# Fitting a minibinder to the loops of a thioesterase domain

A phenylalanine sits in a surface loop of our target, a thioesterase domain-containing protein from Gammaproteobacteria. Its ring lies near a stretch rich in proline and methionine, and a 65-residue minibinder is modelled across both.

Target sequence: MLDVNPVYFPDVESTEWMAMPMPPGDSFDARLDPFQLRKVANGKAEALFDTNTGCQNAQNGFHGGYLAVRAEQVIYLPLFVNRSVAFGRVVTIDLTLQYVAGGTIGLPLLAEVELIHETGRMGFTRGVLKQDDRVLTSFTATLRKLPES

Starting binder: GKVEIKKESLKVIEKAYKDMKEMEKAYGGPYTFEERVNYIKVYIYLDAPEVPVTEEEIKEFLREQ

Computed backbone of the complex, before any changes:
């Protein structure tokens, strides 16, 4: 076998998890635990987070701020998987969340996120953070695309 | 060993590399070699999953930069 680690993705329905590239150096995102992403379809992506006590609130559930940060990290993914923008070339205009249920620290947290609509300058996405079939948080976002350099 | 980089692979690798360099510039980089490999792999996975780029092609490209 001459090529033991090919970068082959047979279609948009691949289930292969990839490590999300973090910004280099000592940035806010680089201080958070790494996470995985995958493309589900054009304009549809998932992210997978391991969780631990560093994510918890005073009631042994997920801190709302932690969930908000993870939502903010993934709201861009539908634009990336749709090839609409390069990494880091989009900014958040609005992120709205509903905390609908508690979850279990230590179990994986799954984000499902999809593109609602896209224009030349704007993207609109929505998603959920869930554990198995239990939705913990729902969110919507409005994103602005930065001009290409 | 030298790895041949197919023309179609080179096109998508160069696009990913350009984007990666923008990230390094924005944050005062650089990525490590392994981080560069991963960035390009993920970018191509998202950007052009139909192009059968190999990890060895990515590594060969990066060694020449």
């Amino acid at each position: 076998m001459l090529d033991v680690n090919p970068v082959y993705f047979p279609d948009v329905e691949s289930t292969e998890w990839m490590a999300m590239p973090m910004p280099p150096g000592d940035s806010f995102d680089a201080r958070l635990d790494p996470f995985q992403l995958r493309k589900v379809a054009n304009g549809k992506a998932e992210a997978l987070f391991d969780t631990n006590t560093g994510c918890q609130n005073a009631q042994n559930g997920f801190h709302g701020g932690y969930l908000a940060v993870r939502a903010e990290q993934v709201i861009y993914l539908p634009l990336f998987v749709n090839r609409s923008v390069a990494f880091g070339r989009v900014v958040t205009i609005d992120l709205t969340l509903q905390y609908v249920a508690g979850g279990t620290i230590g179990l994986p947290l799954l984000a499902e996120v999809e593109l609602i609509h896209e224009t030349g300058r704007m993207g609109f996405t929505r998603g959920v953070l869930k554990q198995d079939d239990r939705v913990l948080t729902s969110f919507t976002a409005t994103l602005r695309k930065l001009p290409e350099s | 060993g030298k790895v041949e980089i197919k023309k179609e692979s080179l096109k998508v690798i160069e696009k990913a590399y350009k984007d990666m360099k923008e990230m390094e510039k924005a944050y005062g980089g650089p990525y490590t070699f392994e981080e560069r490999v991963n960035y390009i792999k993920v970018y191509i996975y998202l950007d052009a999953p139909e192009v059968p780029v190999t990890e060895e092609e990515i590594k060969e490209f990066l060694r020449e930069q």

Every structure and outcome here is a computed prediction, and none has been tested at the bench.

At the start, binder Tyr39, Tyr43 and Leu46 gather around that ring, target Phe87, while binder Tyr27 and Tyr31 meet the proline-rich loop. Each candidate alters the baseline, meaning the best binder so far, and its substitutions are kept only if it comes out ahead.

## The second helix and the outskirts of the site

Binder Leu46, in the second helix, rests against target Phe80, Val81 and Phe87. For Leu46 to Ile, the predicted call is much worse. The binder has no reliable placement, perhaps because isoleucine branches next to the backbone and fits this greasy patch differently.

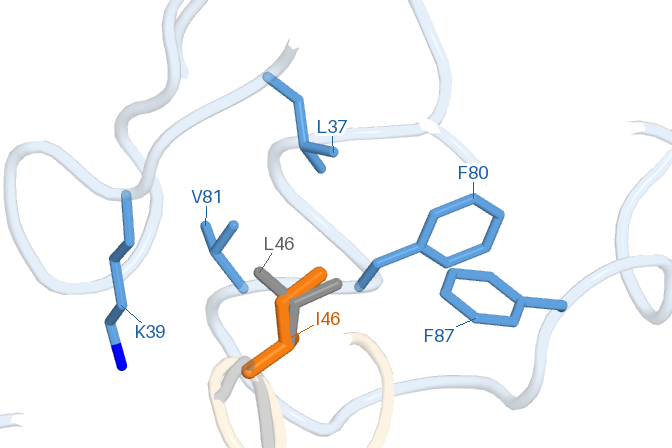
Leu46 to Ile on the baseline pose, with the old side chain gray, the new one orange, and target residues including Phe80, Val81 and Phe87 blue. Dashes in these pictures mark polar contacts in a single prediction; the description keeps to bonds found in a majority of the models.

The next candidate pairs Glu24 to Trp with Glu55 to Asn. Binder Glu24, in the first helix, grazes target Pro24, while Glu55, in the third, has no lasting contact. Under these substitutions, the interface is expected to become far weaker. No convincing complex emerges. Both remove a negative charge, but the contacts do not explain the loss.

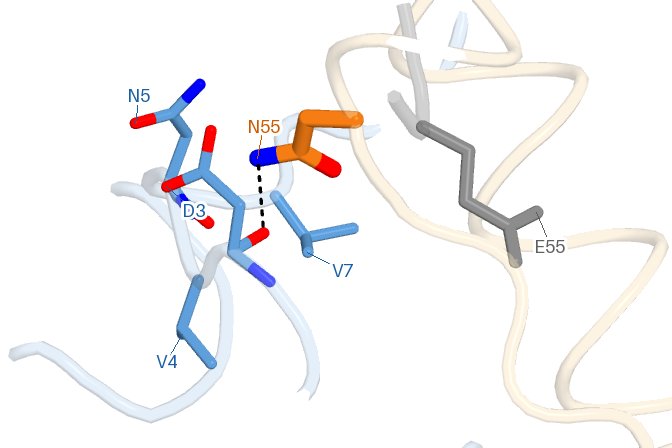
Glu55 to Asn, with target Asp3, Val4, Asn5 and Val7.

Lys15 to Glu reverses a charge in the binder's first helix, at a position with no steady partner. Placed in the baseline, it shifts predicted binding sharply for the worse. The pose becomes uncertain, again with no lost contact at that position to account for it.

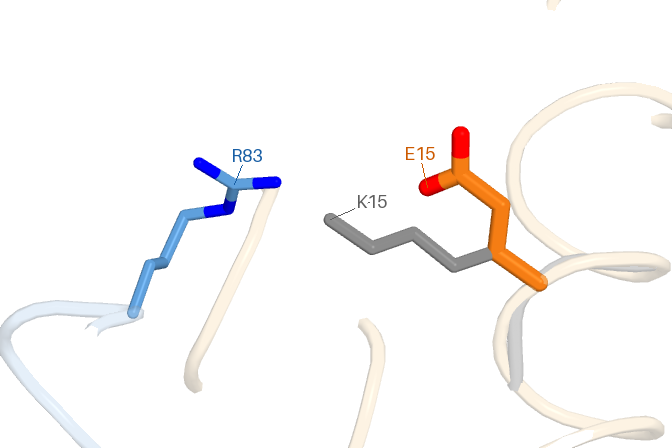
Lys15 to Glu on the baseline pose, with target Arg83.

## Along the target's loops

Binder Asp19, also in the first helix, only brushes target Ala86 and Phe87. Asp19 to Asn leaves the modelled hold tighter, and it joins the baseline. The asparagine hydrogen-bonds to the backbone of target Phe87. Its amide can donate a hydrogen bond where a charged aspartate cannot, which probably explains the gain.

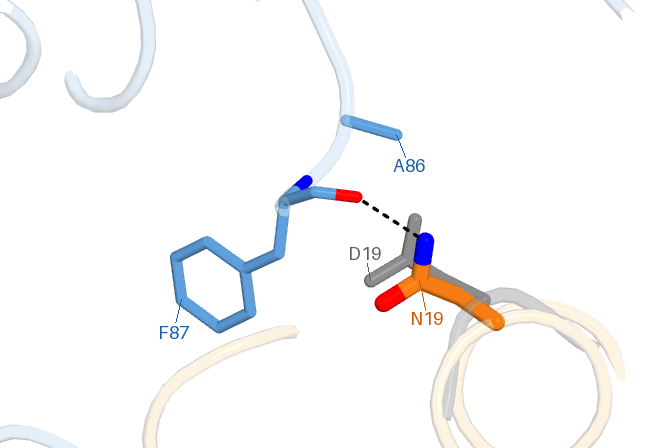
Asp19 to Asn, with target Ala86 and Phe87.

Gly29, in a binder loop, lies just within reach of target Pro24. Gly29 to Lys brings a large loss of predicted affinity. The binder finds no clear seat, and a long, charged side chain may be a poor match for the compact proline surface.

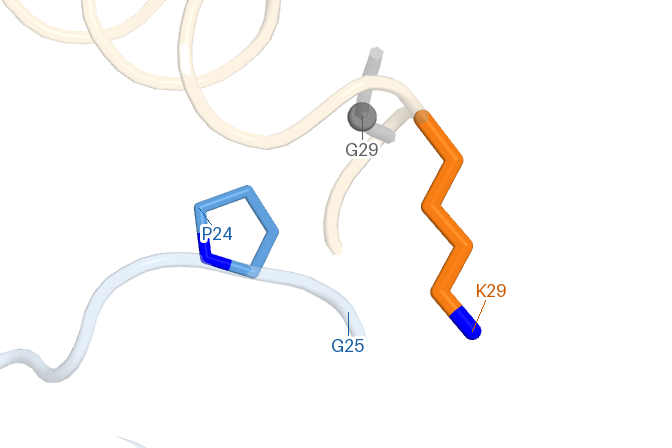
Gly29 to Lys on the baseline pose, with target Pro24 and Gly25.

## The end of the second helix

Tyr45 to Phe and Asp47 to Gln arrive together. Binder Tyr45 lies against target Phe9, Met18 and Lys39 and hydrogen-bonds to that lysine's backbone, while binder Asp47 skims target Arg83. With both introduced, predicted affinity rises, and both are carried forward.

The pose shifts. Phe45 now sits on target Thr15 and Met18, and Gln47 leans on target Phe80 while hydrogen-bonding to the backbone of target Phe80 and Val85. Binder Lys18 gains a hydrogen bond to the backbone of target Ser149, and binder Leu46 trades target Leu37 and Phe87 for Met18. The new bonds plausibly anchor this arrangement, though the gain belongs to the pair.

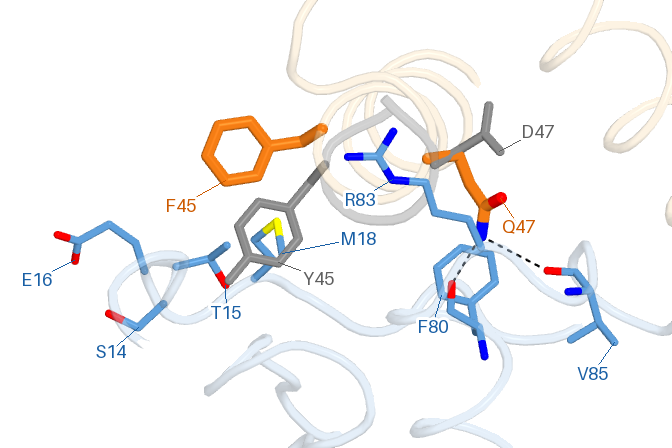
Tyr45 to Phe and Asp47 to Gln, with target Thr15, Met18, Phe80, Arg83 and Val85.

Binder Leu46 now touches target Met18 and Phe80, so Leu46 to Ile meets different surroundings. In this baseline, it moves computed binding strongly in the unfavorable direction. No dependable pose results, suggesting that side-chain shape still matters after the shift.

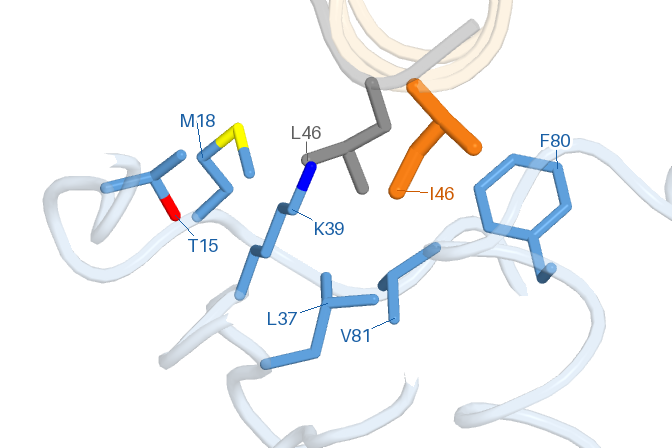
Leu46 to Ile on the baseline pose, with target Thr15, Met18, Phe80 and Val81.

Leu46 to Val shortens the same side chain, and Pro49 to Ile replaces a binder loop residue that rests on target Arg83. Together they leave the predicted hold far looser, with the placement unresolved. Valine shares isoleucine's early branch, and losing proline may relax the loop, so either could be responsible.

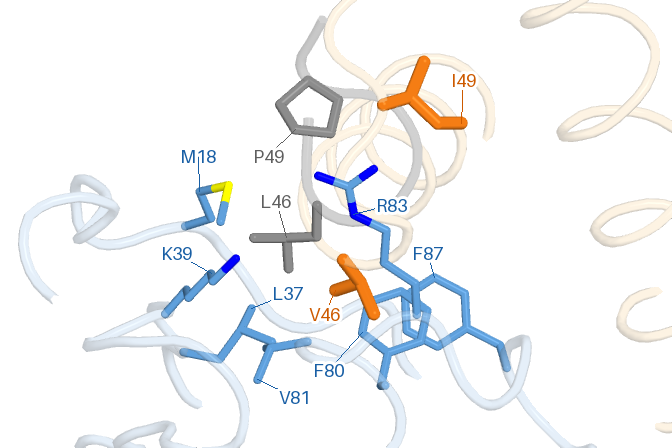
Leu46 to Val and Pro49 to Ile on the baseline pose, with target Met18, Phe80 and Arg83.

## Across the face of the second helix

Binder Asn38 hydrogen-bonds to the backbone of target Ala19. For Asn38 to Tyr, the computed verdict is much worse. The ring spreads over target Pro21, Met22, Pro23 and Pro24, and the pose moves. Binder Phe45 picks up target Leu37, but binder Tyr27 loses target Pro23 and Pro24, and the bonds to target Ala19 and Ser149 disappear. The new ring seems to displace packing that was already useful.

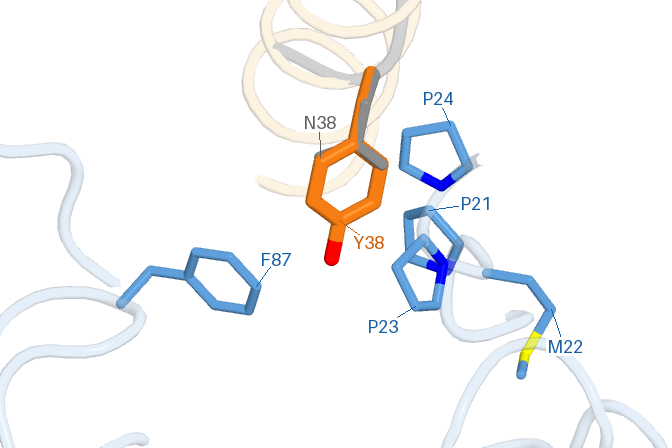
Asn38 to Tyr, with the old binder laid onto the new pose beside target Pro21, Met22, Pro23 and Pro24.

Binder Gln47 bonds to the backbone of target Phe80 and Val85. Under Gln47 to His, the interface is predicted to become much weaker. The complex is no longer well defined, possibly because a rigid ring cannot place its polar atoms where glutamine's flexible amide does.

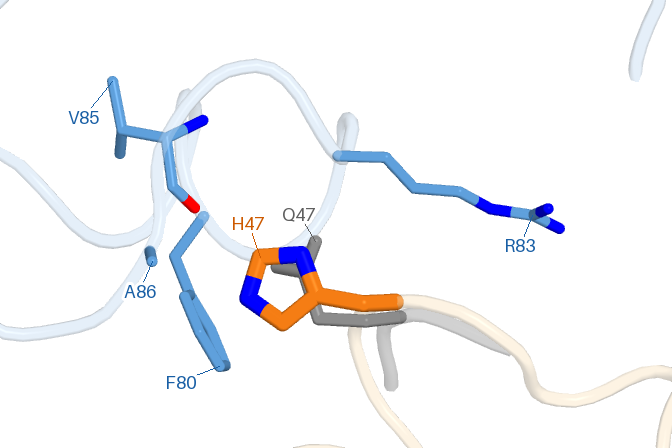
Gln47 to His on the baseline pose, with target Phe80, Arg83, Val85 and Ala86.

Phe45 to Tyr restores the hydroxyl on the binder ring that covers target Thr15 and Met18. Put into the baseline, it shifts modelled binding heavily for the worse, leaving no trustworthy pose. This isolates the value of phenylalanine once Gln47 is present. Tyrosine fits the earlier pose, so its hydroxyl may be awkward only in the shifted one.

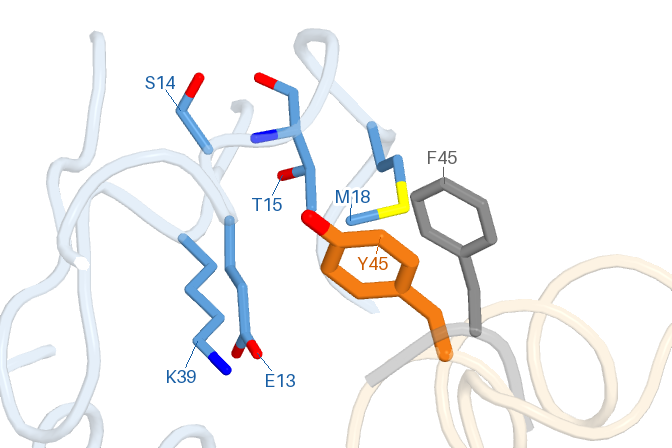
Phe45 to Tyr on the baseline pose, with target Ser14, Thr15, Met18 and Lys39.

Binder Tyr39 spans target Pro21 and Phe87. Tyr39 to Val leaves the expected grip much looser. The binder cannot be placed with confidence, and valine is probably too short to bridge the two target loops.

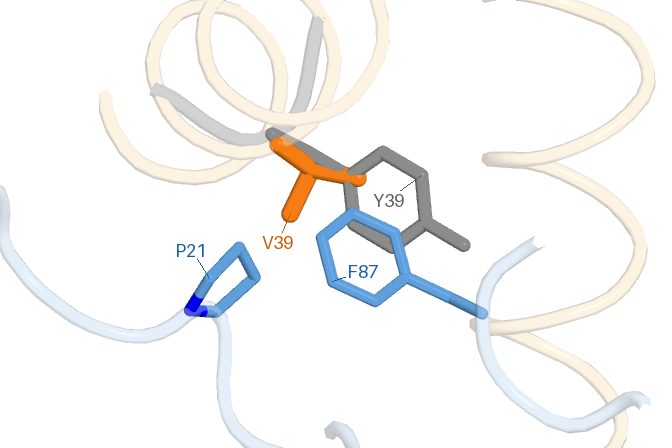
Tyr39 to Val on the baseline pose, with target Pro21 and Phe87.

## The binder's loops and the helix between them

Gly29 to Asn adds a small polar side chain where the binder's loop lightly meets target Pro24. This candidate shows a gain in predicted affinity and becomes the baseline. Asn29 nestles against target Pro24 and Gly25. A short, neutral group apparently fills a space that lysine does not suit.

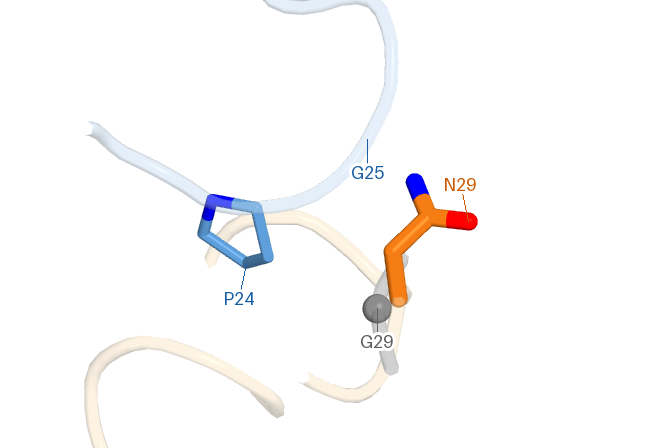
Gly29 to Asn, with target Pro24 and Gly25.

Tyr39 to Leu removes the binder's ring from target Pro21 and Phe87. Alongside it, Gln47 to Tyr replaces a side chain that touches target Arg83 and Phe80 and bonds to the backbone of target Phe80 and Val85. With both introduced, computed affinity falls steeply, and no clear pose remains. Lost aromatic packing and lost hydrogen bonds could each contribute.

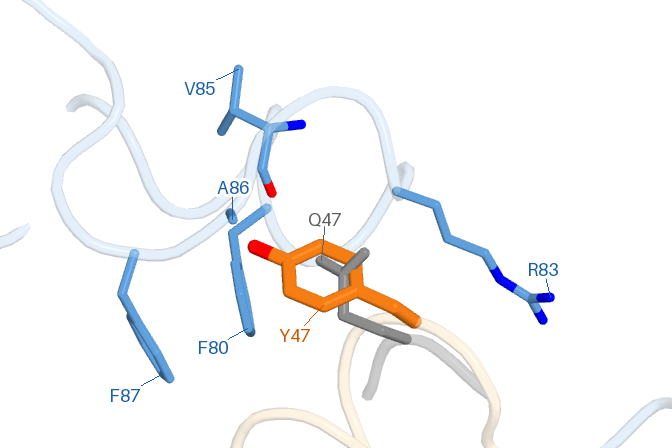
Gln47 to Tyr on the baseline pose, with target Phe80, Arg83, Val85 and Phe87.

In the current baseline, binder Leu46 contacts target Thr15, Met18 and Phe80. For Leu46 to Ile here, the predicted call is far worse, with no settled placement. The same result in three backgrounds argues that matching leucine's size and greasiness is not enough.

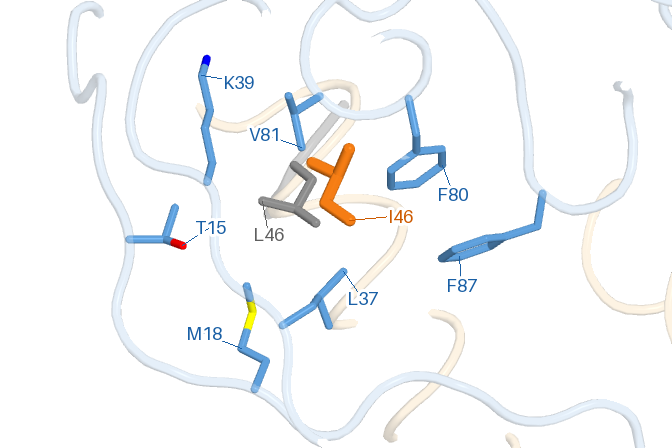
Leu46 to Ile on the baseline pose, with target Thr15, Met18, Phe80 and Phe87.

Binder Lys18, in the first helix, now only grazes target Ser149, while binder Pro49 lies against target Arg83. Under Lys18 to Ser and Pro49 to Phe, the modelled interface becomes much weaker. Its geometry is uncertain. Losing proline's constraint is a plausible cause, but the serine cannot be ruled out.

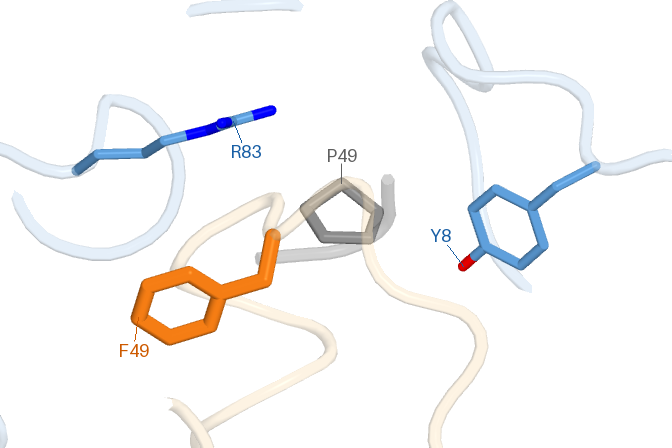
Pro49 to Phe on the baseline pose, with target Tyr8 and Arg83.

Leu46 to Met puts an unbranched chain where the binder meets target Thr15, Met18 and Phe80. In the baseline, it gives predicted binding a large unfavorable shift. Methionine keeps target Phe80 but otherwise turns to target Val7 and Pro10, and binder Glu22 loses a hydrogen bond to target Ser149. The longer chain appears to stray from the space that leucine fills.

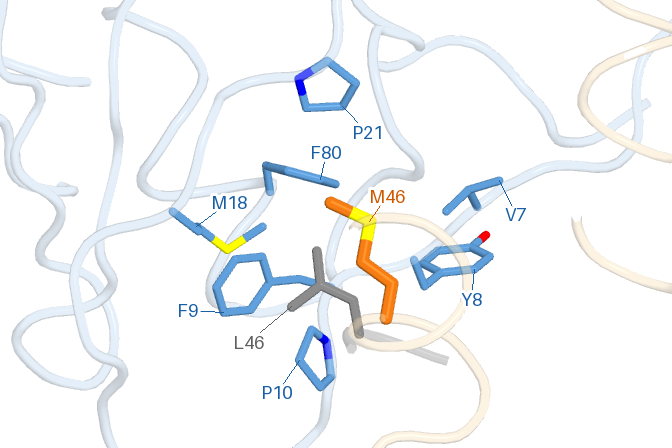
Leu46 to Met, with the old binder laid onto the new pose beside target Val7, Pro10, Met18 and Phe80.

Glu24 to Asp shortens a binder side chain that brushes target Pro24, and Pro49 to Ile alters the contact with target Arg83. The pair leaves the computed hold far looser, without a reliable pose. Every candidate lacking Pro49 fares badly, but each carries a second substitution, so the case for proline is only suggestive.

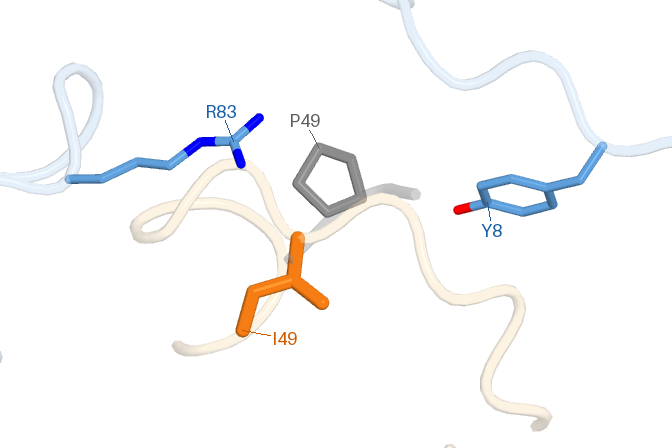
Pro49 to Ile on the baseline pose, with target Tyr8 and Arg83.

Binder Asn29 sits on target Pro24 and Gly25, and binder Val42, in the second helix, on target Met18 and Pro21. Asn29 to Met with Val42 to Leu gives a large loss of predicted affinity.

Met29 keeps the same partners, while Leu42 adds target Met20, Leu37 and Phe87. The pose shifts, bringing binder Phe45 onto target Arg38 and the backbone of binder Gln47 into a hydrogen bond with target Arg83. However, binder Tyr31 and Asn38 lose their bonds to the target backbone, and binder Leu46 leaves target Met18. Extra bulk may lever the binder out of position, though neither substitution is tested alone.

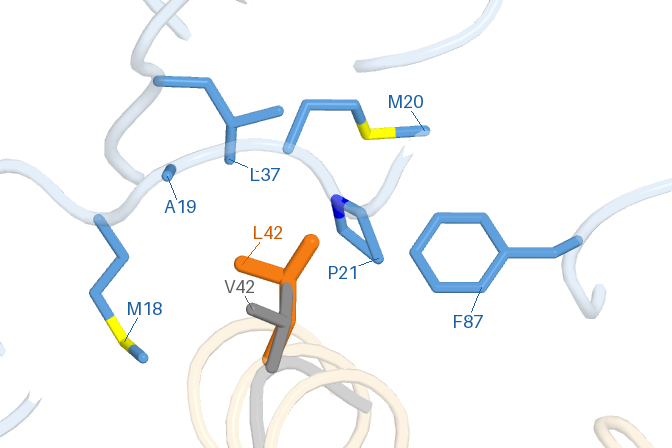
Val42 to Leu, with target Met18, Met20, Pro21, Leu37 and Phe87.

## The whole interface

The best design carries Asp19 to Asn, Gly29 to Asn, Tyr45 to Phe and Asp47 to Gln. It is predicted to bind far better than the starting binder, and its interface is modelled with confidence.

Final binder: GKVEIKKESLKVIEKAYKNMKEMEKAYGNPYTFEERVNYIKVYIFLQAPEVPVTEEEIKEFLREQ

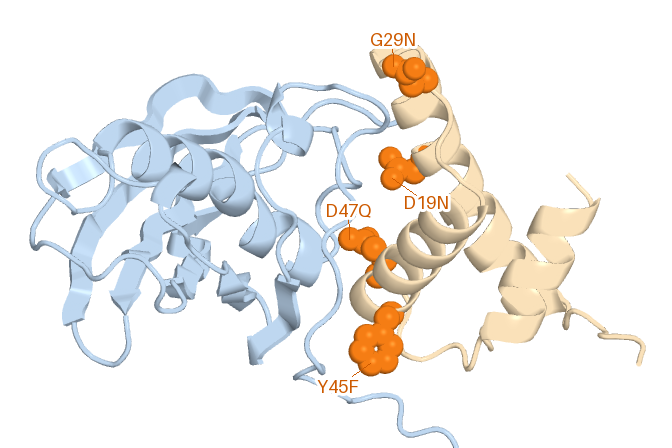
The final complex, with the target pale blue, the binder pale orange, and side chains that differ from the start as orange spheres.

The predictions favor a closely fitted nonpolar center. Binder Tyr39, Tyr43 and Met23 surround target Phe87, and binder Val42 and Phe45 cover target Met18. Position 39 appears to need a large ring, and position 45 a ring without a hydroxyl when Gln47 is present. At position 46, leucine is preferred over isoleucine and methionine.

Around that center, they favor neutral polar side chains that bond to the target's loop backbone: binder Asn19 to target Phe87, binder Tyr31 to target Met22, binder Asn38 to target Ala19, and binder Gln47 to target Phe80 and Val85. At the edges, binder Tyr27 and a compact Asn29 rest on target Pro24, binder Pro49 meets target Arg83, and binder Glu50 forms a salt bridge with that arginine.

They argue against reshaping binder Leu46, putting rings at binder positions 38 or 47, or placing lysine at 29, and more tentatively against replacing Pro49. Even a charge reversal away from the contacts, as at binder Lys15, can be costly. Above all, they disfavor added bulk that gains packing at the expense of hydrogen bonds to the target's backbone.